The target is VgrG, the protein at the tip of the type VI secretion system in Gammaproteobacteria; the sequence here may be just one domain of it. The site combines a strand with neighboring helices and loops. Every structure and every effect on binding described here is computed, not measured.

Target sequence: MDVPVLNFDHSHHKLKIRGLQSPVDVYVVVVLTFEGREQLSTPFRYDIQFTSTDKAIAPESVLMQDGAFSLTAPPVQGMPVQTALRTLHGVITSFKHLSSSQDEARYEVRLEPRMALLTRSRQNAIYQNLTVPQIVEKILRERHQMRGQDFVFNLKSAYPSREQVMQYGEDDLTFVSRLLSEVGIWFRFATDARLKISRAGLFRPMKLSSFMTTRAATSAG

Starting design, an 85-residue minibinder: GLSLKVEFDIYEKKDDPSSKVYTGTIKKEGDVYVLRITDKDGNTLTKPLESETIYELLEDIKEIKSELLEEFGYYVLINTMELVN

Backbone model:
Amino acid sequence: MDVPVLNFDHSHHKLKIRGLQSPVDVYVVVVLTFEGREQLSTPFRYDIQFTSTDKAIAPESVLMQDGAFSLTAPPVQGMPVQTALRTLHGVITSFKHLSSSQDEARYEVRLEPRMALLTRSRQNAIYQNLTVPQIVEKILRERHQMRGQDFVFNLKSAYPSREQVMQYGEDDLTFVSRLLSEVGIWFRFATDARLKISRAGLFRPMKLSSFMTTRAATSAG
Amino acid sequence: GLSLKVEFDIYEKKDDPSSKVYTGTIKKEGDVYVLRITDKDGNTLTKPLESETIYELLEDIKEIKSELLEEFGYYVLINTMELVN
């Protein structure tokens, strides 16, 4: 028994930004194109272009707000609604007003996880008598105020305490990545749809051959 | 720390890209943010404004926007706001 749910063929992808209100509950913001980069042990990045009838979106109302980008499949015969293939939750780190017409404006935003902000923190620091996971957790929690919604350790091994580890002129992402690599720890992002987050899971792969990444496609113009 | 880049344009006519007369930027230069406004030839229109915080310069843009609209009928549009390293 199918409910007559509307399939709007013109809106395959959805972008939501906290605090930016659409005047309709359905598919008013039209995602035009996007370019995504995803790779193991690298924060994802999505550049998303969209149109809106709001020709005066204030950049300050968008920057650093929570965002969600959903990639949707075409309608399946017999299914009343589209289902999202995946949703990425992060923060908006860039806003651009690309053009305006009489009826609408075209914008671009960049969506990244909070972990991406580690690249914006450069330090000279010494860490003593800590394991690599402890150093990494210290940086994430104390320097970047990240919590269990942003990352989780899925580790079973004990790791040796390091007498002294130096961070010299490295940004925090480069430093963390170097340390994790030294002990065979990787990370990937997984979405928790209930909490509406994308969390970095730090793990040790069972085989080195499990290094696969998925890239998003750009819509043709 | 966290750095921001801001770019804005100033137009003689609303929603008319060809009426652009000035471009402005806020960039971090050393330890301070610097707001610069230049014409199409790159000549500096006014003495650059400096601040230790981006927020003070963003407030300056709001004042500039109001003054330009009231006195000249010019329109200010922020076209980029972006976190940079």

The binder lays its fifth strand alongside the target's, with backbone hydrogen bonds from Asn79, Met81 and Leu83 to target His97, Phe95 and Thr93, respectively. Binder Ile78, Met81 and Leu83 cover a hydrophobic patch of target Pro59, Leu63 and Met64. Binder Glu82 hydrogen-bonds to target Ser94, and binder Asp15 forms a salt bridge with target Lys55. Each step mutates the parent, meaning the best binder design so far.

## Step 1: Positions 5, 32 and 55

Lys5Ser, Val32Thr and Tyr55Phe together are predicted to be strongly beneficial, and the variant becomes the parent. The two strand positions make no steady target contact before or after. In the helix, Phe55 now packs against target Met64, where the tyrosine had no lasting contact; losing the hydroxyl plausibly suits that greasy neighbor. Binder Leu4 also gains target Leu63, and Leu58 and Ile61 gain target Glu60, while Leu77 loses target His97. Phe55 is the tempting explanation, but the three mutations are never separated.

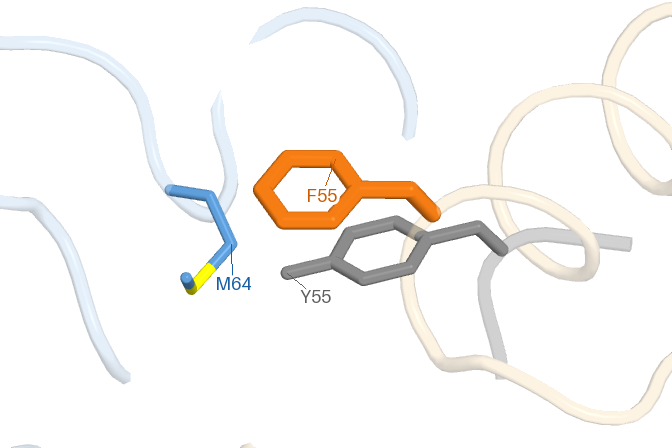
Tyr55Phe beside target Met64, with the old binder laid onto the new pose, the old side chain gray, the new one orange and the target residue blue. Dashes in these pictures mark polar contacts in a single prediction; the text goes by what most predictions agree on, which may be fewer bonds.

## Step 2: Positions 58, 78, 79 and 81

With Leu58Phe, Ile78Phe, Asn79Leu and Met81Asn, the design is far less likely to bind, by the model, and the parent stays. The variant has no reliable placement, so only the old contacts can guide us. Met81 lies on target Pro59, Glu60 and Leu63, a largely nonpolar seat that should suit a short amide poorly. The phenylalanines may also crowd the surface that Leu58 and Ile78 occupy.

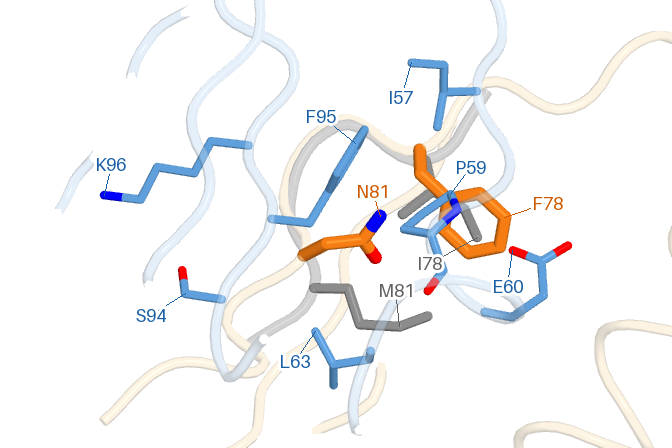
Met81Asn and Ile78Phe laid onto the parent's pose, near target Pro59, Glu60, Leu63 and Phe95.

## Step 3: Position 50

Glu50Gln alone is computed to be highly unfavorable and is dropped. This loop glutamate has no steady contact with the target, yet removing its charge leaves the binding mode uncertain. The contacts do not explain why.

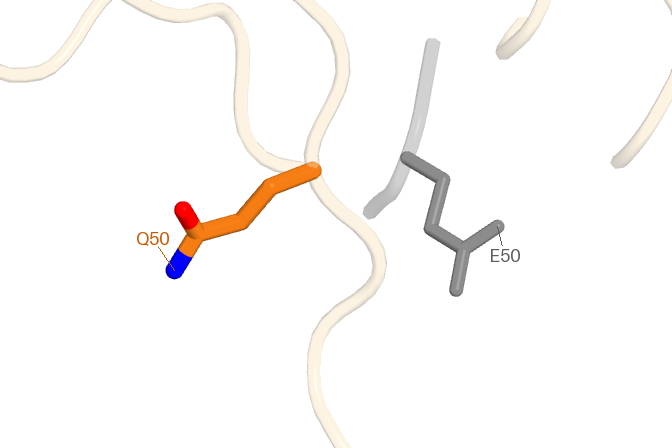
Glu50Gln laid onto the parent's pose, with no target residue close enough to draw.

## Step 4: Positions 2, 22, 59 and 62

Leu2Tyr, Tyr22Phe, Glu59Asp and Lys62Arg make the modelled interaction stronger, and all four carry forward. In the helix, Arg62 keeps the lysine's packing against target Glu60 and adds a hydrogen bond to its backbone, a natural job for a guanidinium group with several donors. Tyr2, in a loop, retains target Arg120 but gives up the leucine's contact with target Leu117. Positions 22 and 59 stay off the interface. The new hydrogen bond may contribute, though its share is unknown.

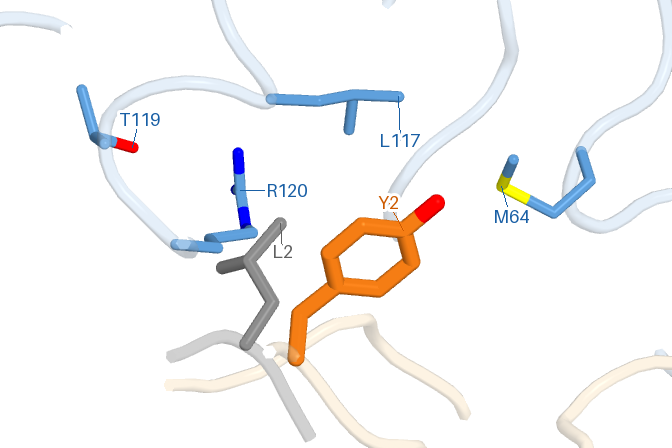
Leu2Tyr with target Met64, Leu117, Thr119 and Arg120.

## Step 5: Positions 61, 77, 80 and 82

The combination of Ile61Asp, Leu77Lys, Thr80Gln and Glu82Ala is predicted to be severely deleterious and is not kept. No dependable complex emerges. Ile61 packs against target Glu60 in the parent, so aspartate would put like charges together. Ala82 cannot make the side-chain hydrogen bond to target Ser94, and Lys77 puts a charge where leucine rests on target His97. Thr80 only grazes the target.

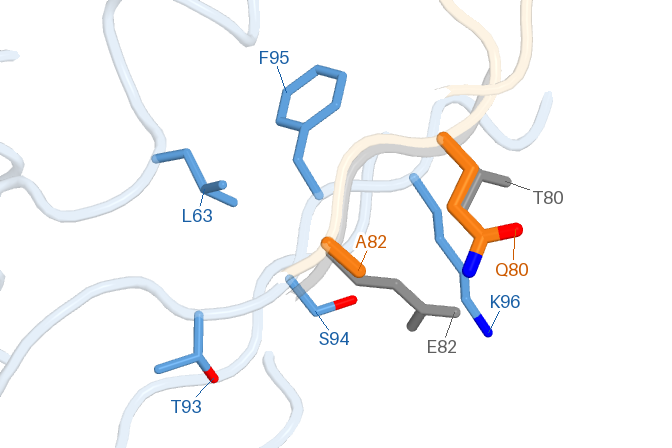
Glu82Ala and Thr80Gln laid onto the parent's pose, along target Thr93, Ser94, Phe95 and Lys96.

## Step 6: Position 15

Asp15Asn leaves the design much less likely to bind, by the model, so the aspartate stays. The variant cannot be placed with confidence. Neutralizing this loop residue could remove an attraction to target Lys55, but the starting salt bridge is only a glancing contact in this parent, which hardly accounts for so large an effect.

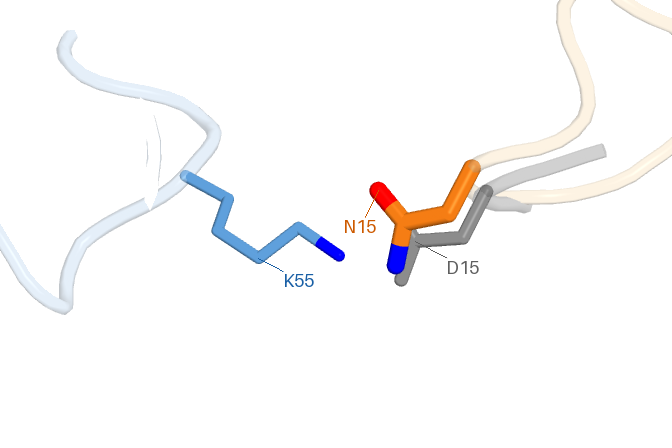
Asp15Asn laid onto the parent's pose, near target Lys55.

## Step 7: Positions 4, 58, 82 and 83

After Leu4Glu, Leu58Thr, Glu82Gln and Leu83Val, the modelled interaction gets much weaker, and the parent stands. The new pose is uncertain, but three interface leucines are gone. Glu4 would bring a charge to target Leu63, Thr58 offers target Glu60 less surface, and Val83 shortens a side chain that spans target Met64, Thr93 and Arg120. Lost packing is a reasonable guess, though Gln82 may also alter the bond to target Ser94.

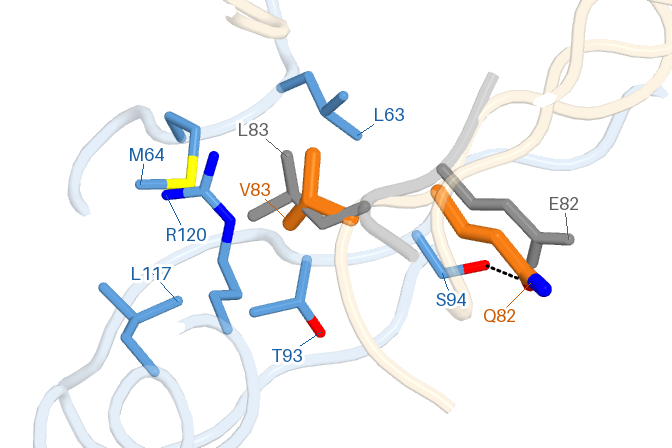
Leu83Val and Glu82Gln with target Leu63, Met64, Thr93, Ser94 and Arg120.

## Step 8: Position 85

Asn85His is computed to be unfavorable and is set aside. The binder's terminal asparagine brushes target Thr119 and Arg120, whereas histidine brushes only Thr119. The ring may fit less well, but such light contacts are thin evidence.

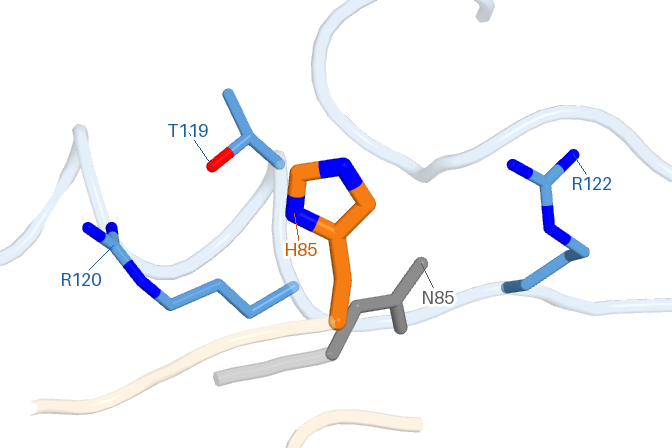
Asn85His near target Thr119, Arg120 and Arg122.

## Step 9: Positions 2, 55 and 65

Tyr2Phe, Phe55Ile and Lys65His are together predicted to be strongly deleterious, and none is retained. There is no trustworthy pose to inspect. In the parent, helix residue Lys65 forms a salt bridge with target Glu60, which a shorter, mostly neutral histidine is unlikely to preserve. Losing the ring against target Met64, or the hydroxyl of the tyrosine on target Arg120, could add to the cost.

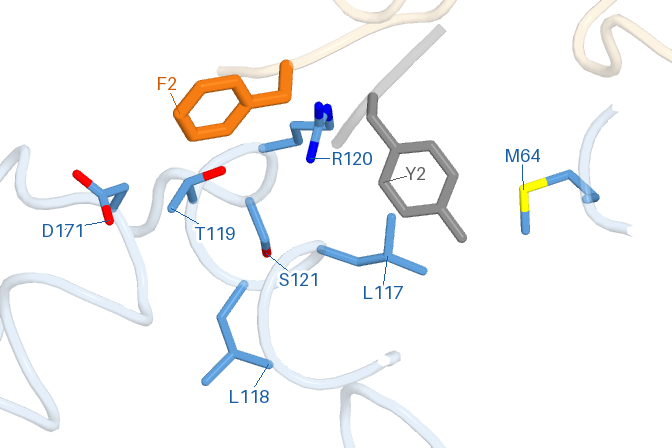
Tyr2Phe laid onto the parent's pose, near target Met64, Leu117, Thr119 and Arg120.

## Step 10: Positions 22, 65, 77 and 83

With Phe22Arg, Lys65Pro, Leu77Lys and Leu83Ile, binding is far less likely, by the model, and the parent is unchanged. Again the complex is poorly defined. Proline removes the charge that pairs with target Glu60 and, lacking a backbone NH, may distort the helix. The other mutations charge two hydrophobic strand positions and reshape the side chain on target Met64, so the blame cannot be assigned.

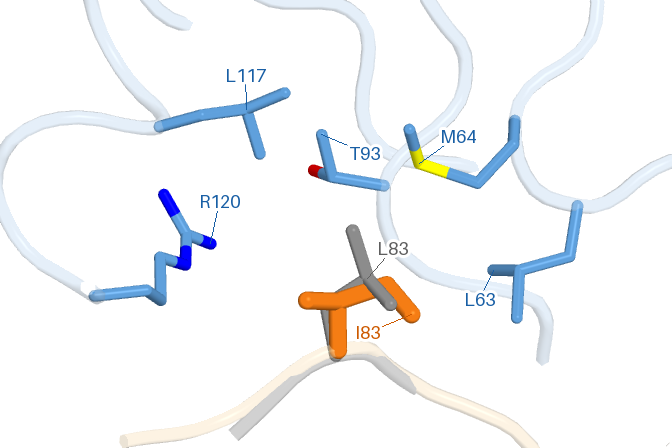
Leu83Ile among target Leu63, Met64, Thr93, Leu117 and Arg120.

## Step 11: Position 78

Ile78Gln by itself greatly weakens the modelled interaction and is discarded. Isoleucine packs against the ring of target Pro59; with glutamine, the binder finds no convincing position. This spot probably needs a nonpolar side chain, and isoleucine's beta branching may also steady the pairing strand.

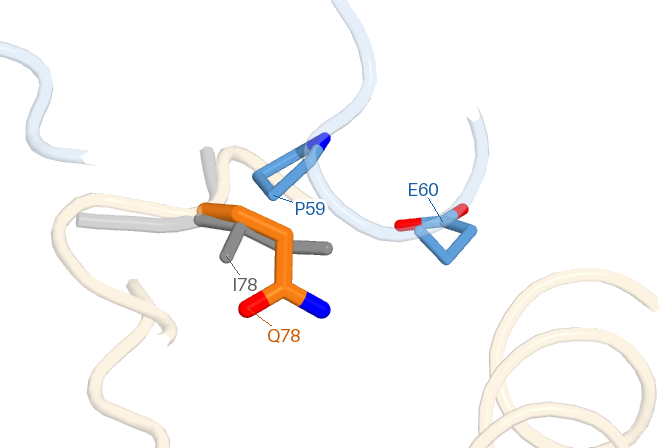
Ile78Gln beside target Pro59 and Glu60.

## Step 12: Position 81

Met81Ile is predicted to be deleterious, so methionine remains. Isoleucine still touches target Pro59, Glu60 and Leu63 and keeps the backbone bond to Phe95, but the binder's adjacent Glu82 loses its hydrogen bond to target Ser94. Perhaps flexible methionine lets the strand settle in a way that a stiffer, branched residue does not.

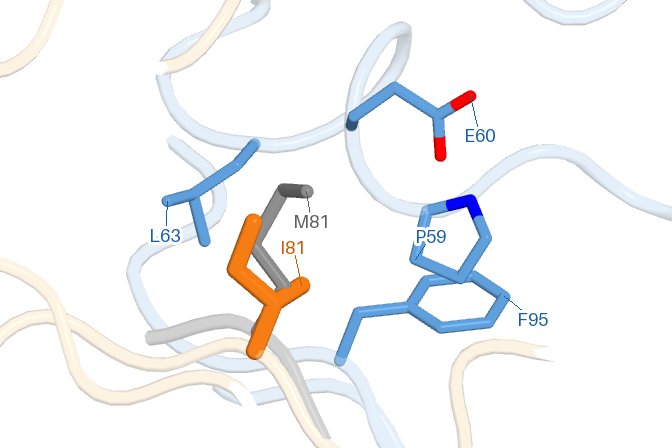
Met81Ile with target Pro59, Glu60, Leu63 and Phe95.

## Step 13: Position 33

Tyr33His is computed to be favorable and gives the new parent. Neither residue at this third-strand position makes steady contact with the target. Elsewhere, binder Tyr2 picks up target Leu117 while binder Leu4 loses target Leu63. The effect is presumably indirect, perhaps a small shift in how the binder sits.

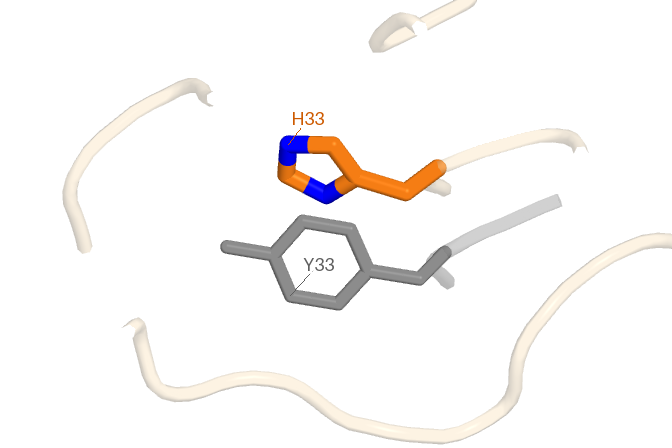
Tyr33His, with no target residue near enough to draw.

## Step 14: Position 61

Ile61Leu makes the modelled interaction weaker and is not adopted. Isoleucine packs against target Glu60, while leucine only skims it. Since the two are equal in size and both nonpolar, the position of the branch likely matters here.

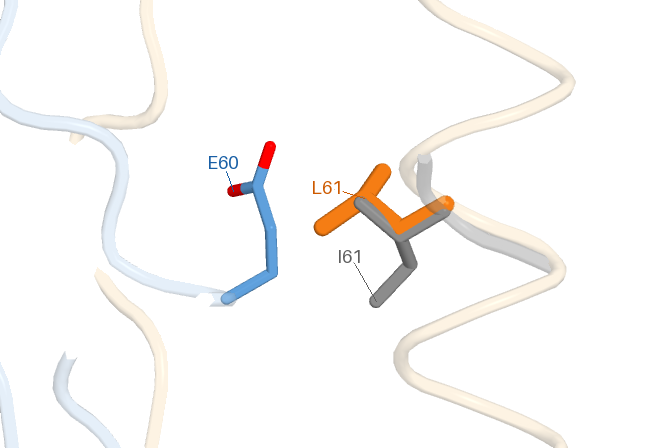
Ile61Leu beside target Glu60.

## Step 15: Positions 77, 78, 82 and 83

Leu77Met, Ile78Asn, Glu82Tyr and Leu83Ile are computed to be very unfavorable as a set, and the parent holds. Met77 and Asn78 make only faint contacts, giving up target His97 and Pro59, respectively. Tyr82 lies on target Ser94 without the hydrogen bond. Ile83 keeps its backbone bond and target Met64, but trades packing on Leu63 and Thr93 for Arg120. Binder Asn79 gains target Pro59 and Asn85 hydrogen-bonds to target Arg120, apparently too little compensation. The polar residue at 78 echoes step 11.

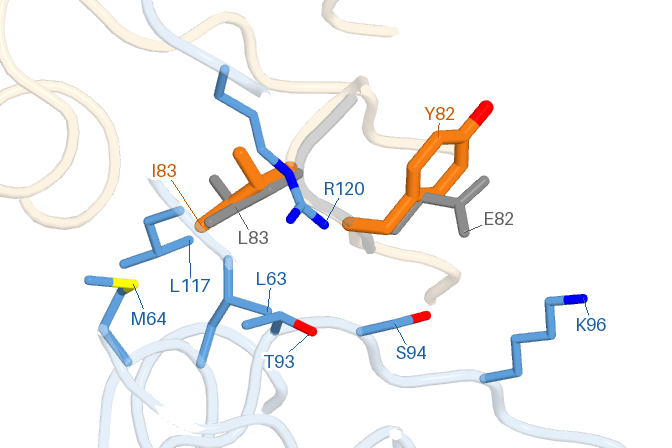
Leu83Ile and Glu82Tyr with target Leu63, Met64, Thr93, Ser94 and Arg120.

## Step 16: Positions 1, 15, 83 and 85

Gly1Lys, Asp15Glu, Leu83Phe and Asn85Asp give a design less likely to bind, by the model, and are dropped. Phe83 keeps the leucine's packing and adds target Arg120, but loses the backbone bond to target Thr93, as though the ring pries the strands apart. Asp85 drifts off the target, and positions 1 and 15 remain marginal. Binder Tyr2 loses target Leu117, while Leu77 gains target Ala56.

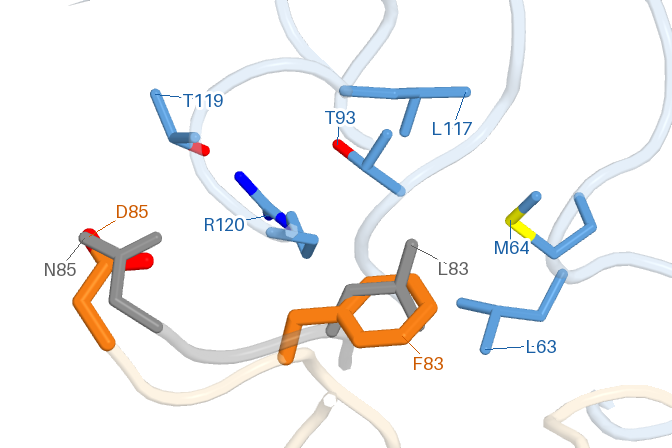
Leu83Phe and Asn85Asp with target Leu63, Met64, Thr93, Thr119 and Arg120.

## What the target wants

The best design comes from step 13 and is predicted to be far better than the start, with a confidently modelled interface. It carries Leu2Tyr, Lys5Ser, Tyr22Phe, Val32Thr, Tyr33His, Tyr55Phe, Glu59Asp and Lys62Arg.

Final design: GYSLSVEFDIYEKKDDPSSKVFTGTIKKEGDTHVLRITDKDGNTLTKPLESETIFELLDDIREIKSELLEEFGYYVLINTMELVN

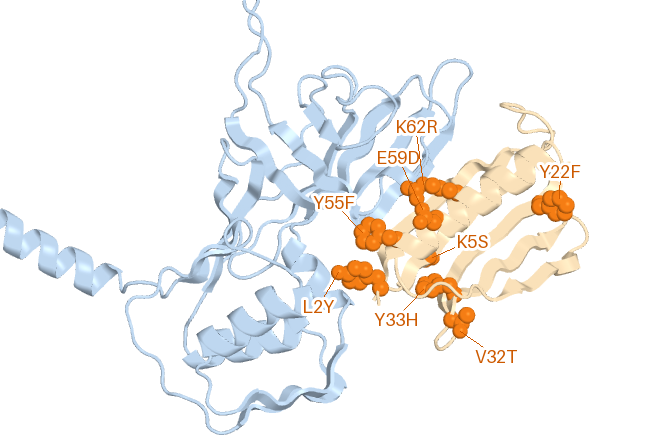
The final complex, target pale blue and binder pale orange, with side chains that differ from the start as orange spheres.

The predictions favor a binder strand paired through positions 79, 81 and 83, with well-fitted nonpolar side chains over target Pro59, Leu63 and Met64. Single mutations support Ile78 and Met81; the case for Leu83, and for Glu82 bonding to target Ser94, rests on combined ones.

They also favor a helix that surrounds target Glu60 with aliphatic Leu58 and Ile61 and basic Arg62 and Lys65, with aromatic Phe55 on target Met64 and, outside the helix, Tyr2 on target Leu117 and Arg120. Of these, only position 61 is tested alone. Beyond the main interface, they prefer His33 and the acids Asp15 and Glu50, for unclear reasons. By the model, the things to avoid are polar residues on the hydrophobic patch, loss of positive charge beside target Glu60, and seemingly conservative changes of shape at binder positions 61, 81 and probably 83.